Interviewer: The target is a PPP domain-containing protein from Pancrustacea, possibly just one domain of it: MASNEEITGPISPEDLEAAEKLKSEANELFKKQNYNGAIELYTKAIEKNPKSAVYFGNRSISNLRLENFGYALTDASKAIELDKAYTKAYYRRAAAHMSLGKYKLALKDFEYVTKVRPNDQDAKMKYTECNKIVKKIAFEKAISVDKKEVNIADSINLDAMSK

The starting design is a 68-residue minibinder: SDELREEIEELREEAEEIAEKSKDDDERDDEIDKIIFRIFELRIKAGDDPRAAWKARTDLKDELFLDN

This is the structural model for those sequences.
């Protein structure tokens, strides 16, 4: 069943507090490398407060650690929707895209992170790695087109001459 | 050595304190990154396996970059 719960009124102080407690417990599970347990508790925190970018951002990295790249992508995207300045969510979305083979999309998000955090060496390394892949794919496409054009010319133009 | 391990623990506690006290701030994150990298360097000096030390660095960054 899809969880598209919508909270149309103010979130009660009790639910805000419960959500924060669940997030704190999820963080402790994450530190113990219990990523499935962390995801479960972040999900419960989201049920109490679906407007916190932090809960989605933390669930996204938890899903990345489990190689649940589709879920990680969805969670990072929601975190960005809730907070357009959430730099870590862009990094996590880029990582998910890269693992899913969406290199141009990943490159765009990594580029953003490197501009906002120019001293983040991990972001620089990931951007460089991703850019090499994008350029390699573009180069291979160009060579493949050139080979086809040369081969067509060779098959039309019979051998030139002997010298 | 015991002195290197004690320094590593002190640096870890420092990074954890910074992570807890700050909202998402590039200067906070850069400061944490510097400490995490220093811990990595000390682990190498203490004789830890380089691949394990690098993994521990990545794990610690993911952990400390969890938001409050």
């Amino acid at each position: 069943m899809a969880s598209n719960e919508e909270i149309t009124g103010p979130i009660s102080p009790e639910d805000l507090e419960a959500a924060e407690k669940l997030k704190s417990e999820a963080n402790e599970l994450f530190k113990k490398q219990n990523y499935n347990g962390a995801i479960e508790l972040y999900t419960k925190a989201i049920e109490k407060n679906p407007k916190s970018a932090v809960y989605f951002g933390n669930r996204s990295i938890s899903n990345l650690r489990l190689e649940n790249f589709g879920y990680a992508l969805t969670d990072a995207s929601k975190a960005i929707e809730l907070d357009k300045a959430y730099t870590k969510a862009y990094y996590r979305r880029a990582a998910a895209h890269m693992s899913l083979g969406k290199y141009k999309l990943a490159l765009k998000d990594f580029e953003y992170v490197t501009k906002v955090r120019p001293n983040d060496q991990d972001a620089k390394m990931k951007y460089t790695e991703c850019n090499k892949i994008v350029k390699k794919i573009a180069f291979e496409k160009a060579i493949s087109v050139d080979k086809k054009e040369v081969n067509i010319a060779d098959s039309i133009n019979l051998d030139a001459m002997s010298k | 050595s015991d002195e290197l391990r004690e320094e590593i623990e002190e640096l870890r506690e420092e990074a954890e304190e910074i992570a807890e006290k700050s909202k998402d701030d590039d200067e906070r994150d850069d400061e944490i990154d510097k400490i995490i990298f220093r811990i990595f360097e000390l682990r190498i000096k203490a004789g830890d396996d380089p691949r394990a030390a690098w993994k521990a660095r990545t794990d610690l960054k993911d952990e400390l970059f969890l938001d409050n």

What is the site like?

Designer: It is mostly helical. The target offers positive charges at Arg65, Lys88, Arg92 and Arg117, negative ones at Asp120 and Asp122, and a packing surface around Phe30. The binder meets these with its second and third helices and its tail. Every structure and every verdict on binding here is predicted, not measured.

Interviewer: Each design is compared with the parent, the best so far. What does the binder swap Asp29Ile do?

Designer: The calculation disfavors it. In that second-helix position, Asp29 forms a salt bridge with target Lys88 and a backbone hydrogen bond to Arg117. Isoleucine rests against target Arg117 and Asp120 instead, which apparently does not repay the lost polar contacts.

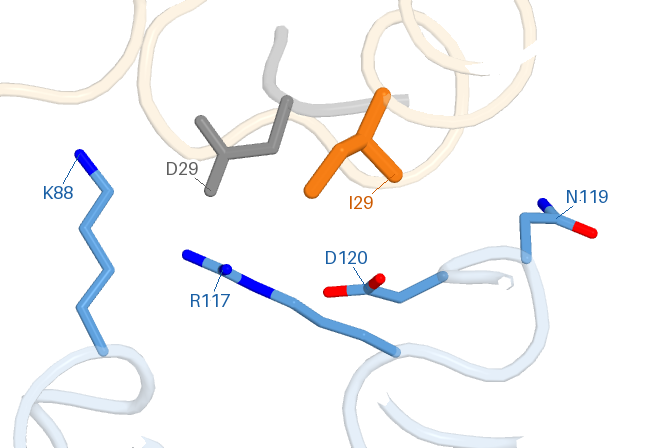
Asp29Ile near target Lys88, Arg117, Asn119 and Asp120, with the old side chain gray, the new one orange and the target's residues blue. Only one of the repeated predictions is pictured each time, with dashes for its possible hydrogen bonds; the text counts only contacts that most of the models share.

Interviewer: And Asp26Glu with Leu66Val?

Designer: This pair is disfavored. In the second helix, position 26 trades packing on target Arg117 for a hydrogen bond to Thr87. In the tail, valine keeps leucine's partners, target Asn27, Phe30 and Asn58, but may fill the space less well. Either swap could be responsible.

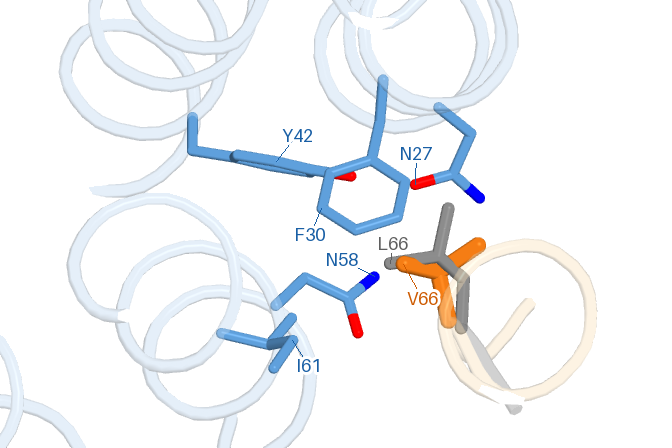
Leu66Val beside target Asn27, Phe30, Tyr42, Asn58 and Ile61.

Interviewer: What about Glu63Gln, in the third helix?

Designer: The calculation is essentially indifferent, so the parent stays. Glutamate only grazes target Phe30 and Lys31, and glutamine does likewise, also brushing Gln33. The charge seems to contribute little.

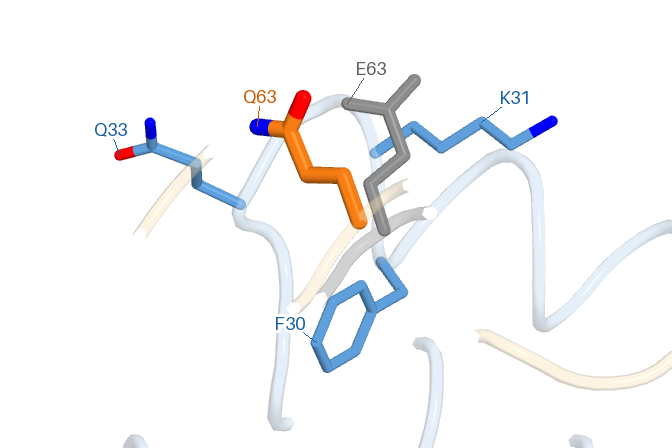
Glu63Gln with target Phe30, Lys31 and Gln33.

Interviewer: How do Asp29Glu and Arg57Lys fare together?

Designer: They are strongly disfavored. Glu29 bridges to target Lys88 and Arg117, while Lys57, in the third helix, keeps the bridge to target Asp122. Asp29's backbone hydrogen bond and some neighboring packing disappear. Preserving charge may not preserve geometry, though the two effects cannot be separated.

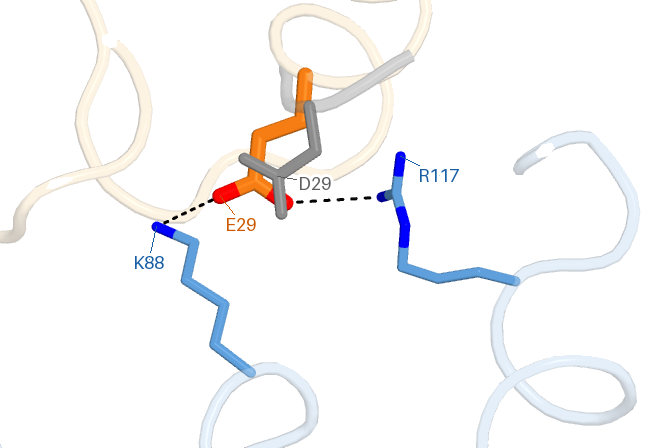
Asp29Glu with target Lys88 and Arg117.

Interviewer: And Asp26Lys with Glu63Asp?

Designer: The calculation disfavors them heavily. Asp26 lies against target Arg117, whereas lysine hardly reaches it and brings a like charge. Asp63 gains a salt bridge to target Arg65, yet the design still suffers.

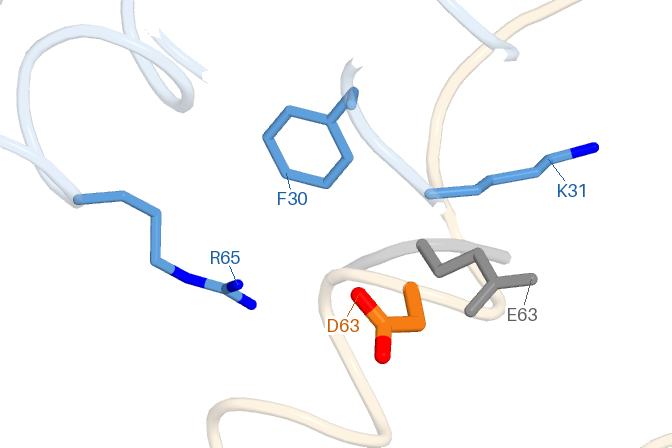
Glu63Asp with target Phe30, Lys31 and Arg65.

Interviewer: What happens with Glu63Asp alone?

Designer: It too is strongly disfavored, so the previous result needs no help from Lys26. Here aspartate merely skims target Phe30 and Arg65. Such faint contacts explain little, although aspartate's poor helix propensity could matter.

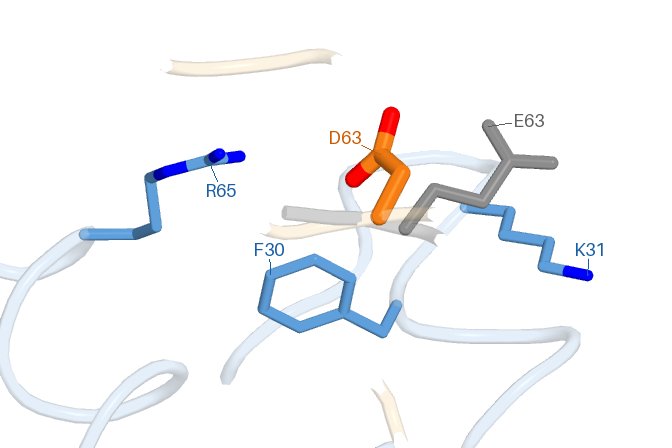
The single Glu63Asp swap near target Phe30, Lys31 and Arg65.

Interviewer: And Glu63Val?

Designer: This one is favored by the calculation and becomes the parent. Valine packs against target Phe30 and Lys31, which glutamate only grazed. A compact nonpolar group plausibly suits the aromatic ring and lysine's hydrocarbon stem.

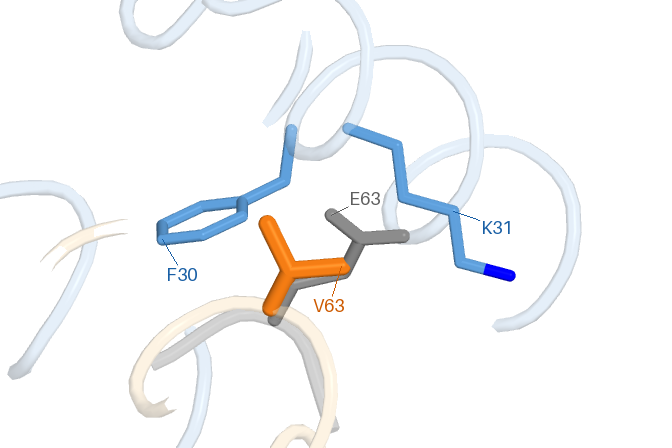
Glu63Val against target Phe30 and Lys31.

Interviewer: What does Phe65Leu do, at the end of the third helix?

Designer: It is disfavored by a wide margin. Phenylalanine lies against target Lys88 and Arg117; leucine loses both packing contacts and keeps only the backbone hydrogen bond to Lys88. In this parent, the smaller side chain seems to leave a gap.

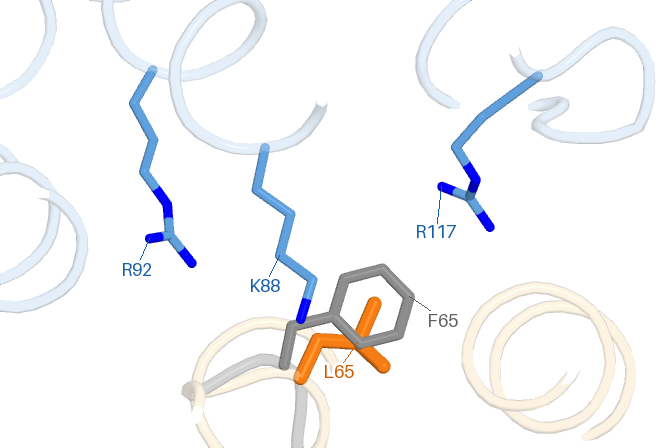
Phe65Leu among target Lys88, Arg92 and Arg117.

Interviewer: How about Asp33His with Leu66Phe?

Designer: The calculation strongly disfavors them and cannot place the binder with confidence. The parent's Asp33, in the second helix, bridges to target Arg117, and Leu66 fits against target Asn27, Phe30 and Asn58. Phenylalanine might be too bulky, but without a reliable structure that is a guess.

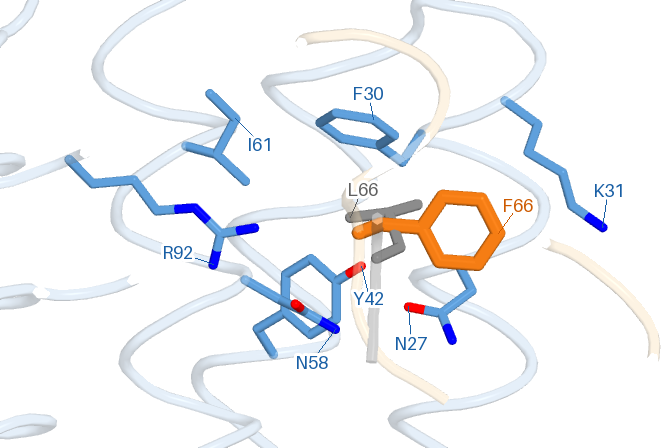
Leu66Phe with target Asn27, Phe30, Lys31, Tyr42, Asn58, Ile61 and Arg92.

Interviewer: And Asp29Leu with Phe65Asp?

Designer: That design is heavily disfavored. Leu29 gives up the bridge to target Lys88 for packing on Arg117, much as isoleucine did. Asp65 still touches target Lys88 but loses the ring's contact with Arg117. Both losses may count.

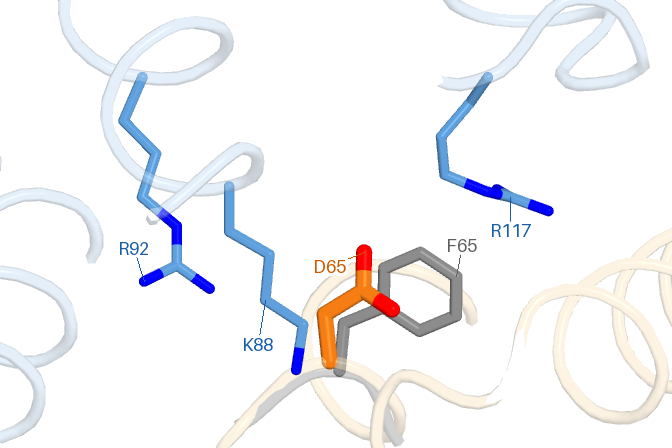
Phe65Asp near target Lys88, Arg92 and Arg117.

Interviewer: What about Lys61Arg together with Phe65Leu?

Designer: The calculation favors the combination, and both swaps carry forward. Like lysine, Arg61 in the third helix bridges to target Asp120 and Asp122. Leu65 now packs on target Lys88, while binder Glu20 and Asp67 gain bridges to target Lys31 and Arg92. Since Phe65Leu alone was strongly disfavored, arginine makes the difference in this background, perhaps because its broad charged head seats the helix differently.

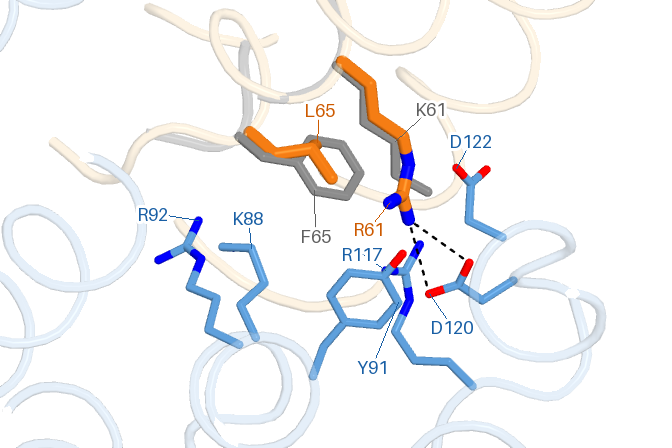
Lys61Arg and Phe65Leu with target Lys88, Tyr91, Arg92, Arg117, Asp120 and Asp122.

Interviewer: And Asp59Asn with Asp62Thr?

Designer: Together they are disfavored. Both third-helix aspartates form salt bridges with target Arg65, and neither neutral replacement can. Thr62 still packs on target Phe30 and Ile61, so the lost charge pairing is the likely cost.

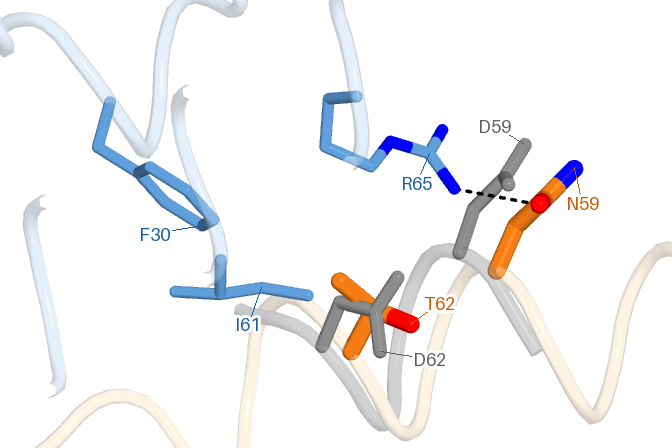
Asp62Thr and Asp59Asn with target Phe30, Ile61 and Arg65.

Interviewer: How do Arg61Tyr and Asp67Glu turn out?

Designer: They are sharply disfavored by the calculation. Tyr61 packs on target Tyr91 and Asp122 and hydrogen-bonds to Asp120, but forfeits arginine's salt bridges. In the tail, the longer Glu67 keeps the bridge to target Lys88 while losing the one to Arg92 and hydrogen bonds to Asn27 and Tyr86. Either loss could be decisive.

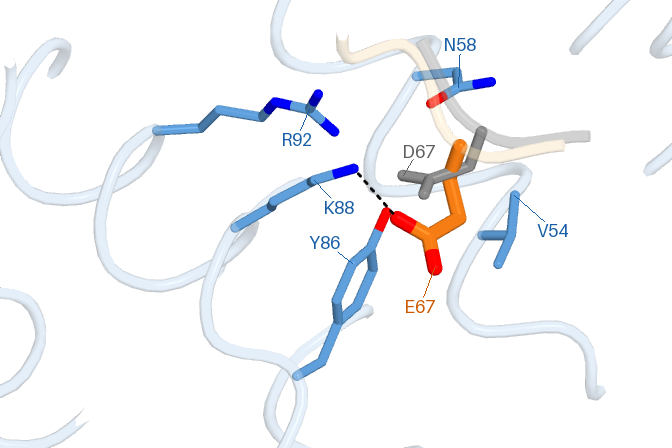
Asp67Glu with target Val54, Asn58, Tyr86, Lys88 and Arg92.

Interviewer: What of Val63Ile with Leu66Asn?

Designer: The pair is strongly disfavored. Ile63 leaves target Phe30 and Lys31 for Gln33. Asn66 stays against target Phe30 and gains hydrogen bonds to Asn27, Tyr42 and Asn58. Burying an amide costs it its bonds to water, so these may not make up for the nonpolar packing lost.

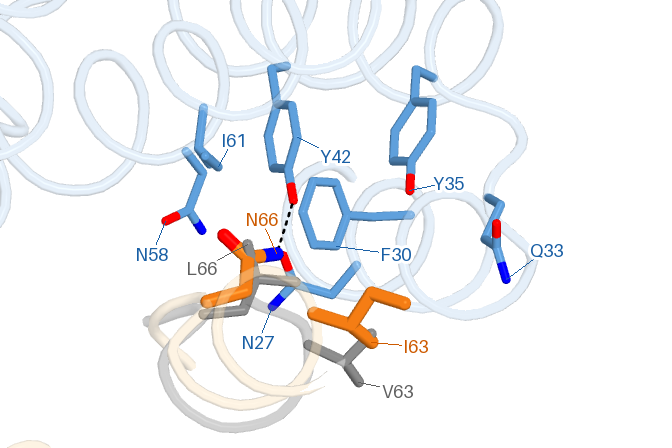
Leu66Asn and Val63Ile with target Asn27, Phe30, Gln33, Tyr35, Tyr42, Asn58 and Ile61.

Interviewer: And Asp33Ala with Trp54Tyr?

Designer: This design is favored and becomes the parent. Asp33 bridges to target Arg117 but also sits near the like-charged Asp120; alanine drops both interactions and packs on Asp120. In the third helix, tryptophan's packing on target Met125 gives way to tyrosine's hydrogen bond with Lys126. Relieved repulsion may help, but neither swap can be credited alone.

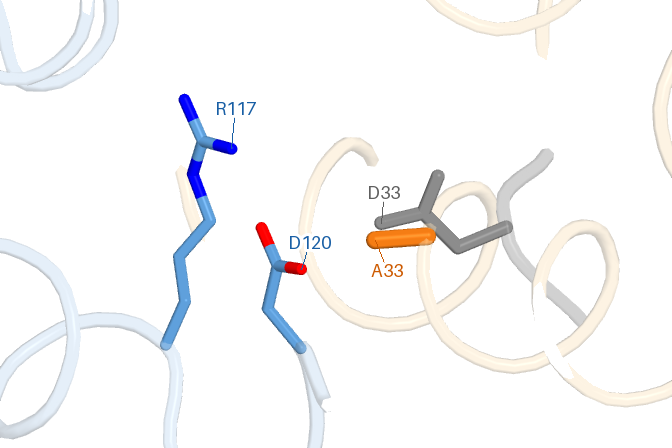
Asp33Ala beside target Arg117 and Asp120.

Interviewer: What does Thr58Met do?

Designer: It is neither favored nor disfavored, and is not kept. This third-helix position stays peripheral: threonine brushes target Arg65, and methionine brushes Asp122.

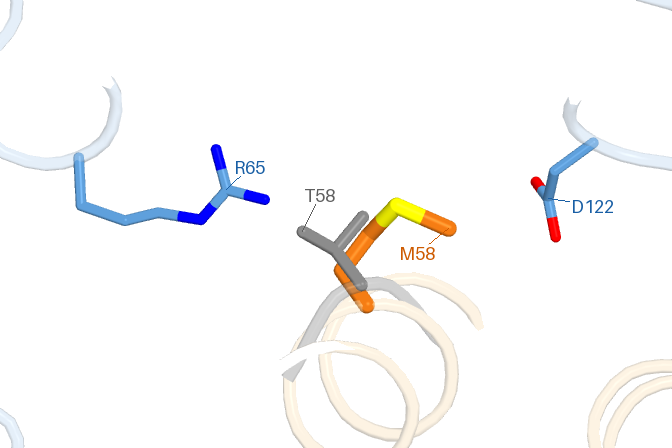
Thr58Met with target Arg65 and Asp122.

Interviewer: And Asp30Gln?

Designer: The calculation disfavors it. From the second helix, Asp30 hydrogen-bonds to the side chain of target Asn119 and the backbone of Asn119 and Asp120. Glutamine still packs on target Arg117 and Asn119 but retains only the bond to the Asn119 backbone. The short carboxylate probably fits this loop better.

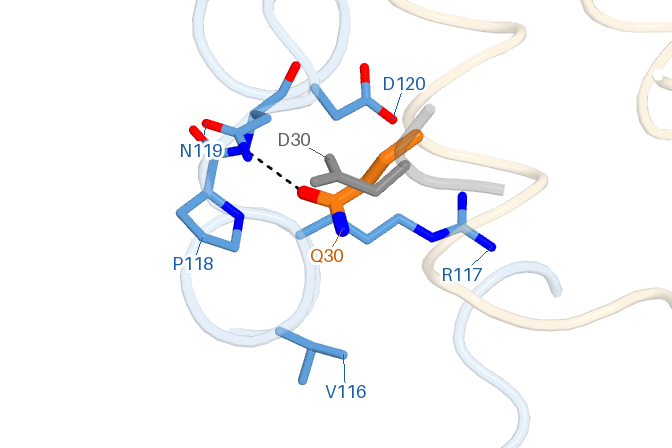
Asp30Gln along target Val116, Arg117, Pro118, Asn119 and Asp120.

Interviewer: Which design is best overall?

Designer: The one carrying Asp33Ala, Trp54Tyr, Lys61Arg, Glu63Val and Phe65Leu. The calculation favors it greatly over the start, and its predicted interface is confident. Its sequence is: SDELREEIEELREEAEEIAEKSKDDDERDDEIAKIIFRIFELRIKAGDDPRAAYKARTDLRDVLLLDN

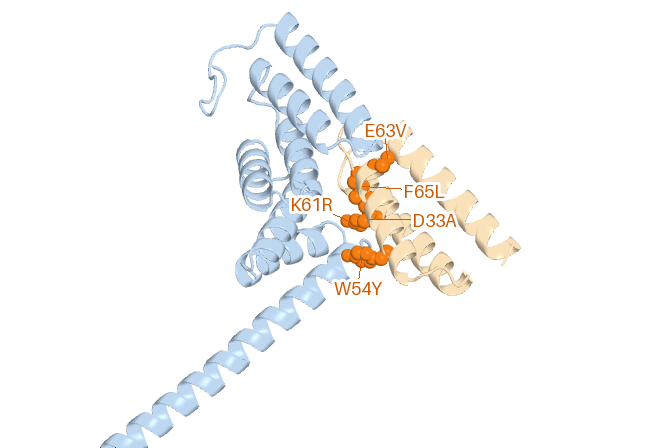
The final complex, with the target pale blue, the binder pale orange and side chains that differ from the start as orange spheres.

Interviewer: So what does this target want from a binder?

Designer: The predictions favor charges matched to each patch. Binder Asp29 and Asp67 serve target Lys88, with Asp67 also reaching Arg92. Binder Asp62 meets target Arg65, and Asp30 holds the loop at target Asn119. Arginines at binder positions 57 and 61 face the target's Asp120 and Asp122 patch.

Near target Phe30 and Lys31, they favor modest nonpolar side chains: binder Leu66 and Val63. Binder Ala33 and Tyr54 are supported as a pair, and Leu65 only alongside Arg61.

They argue against aspartate at 63, against stripping the charges that meet target Lys88 and Arg65, and, less certainly because those swaps come in pairs, against replacing Leu66 or lengthening Asp29 and Asp67.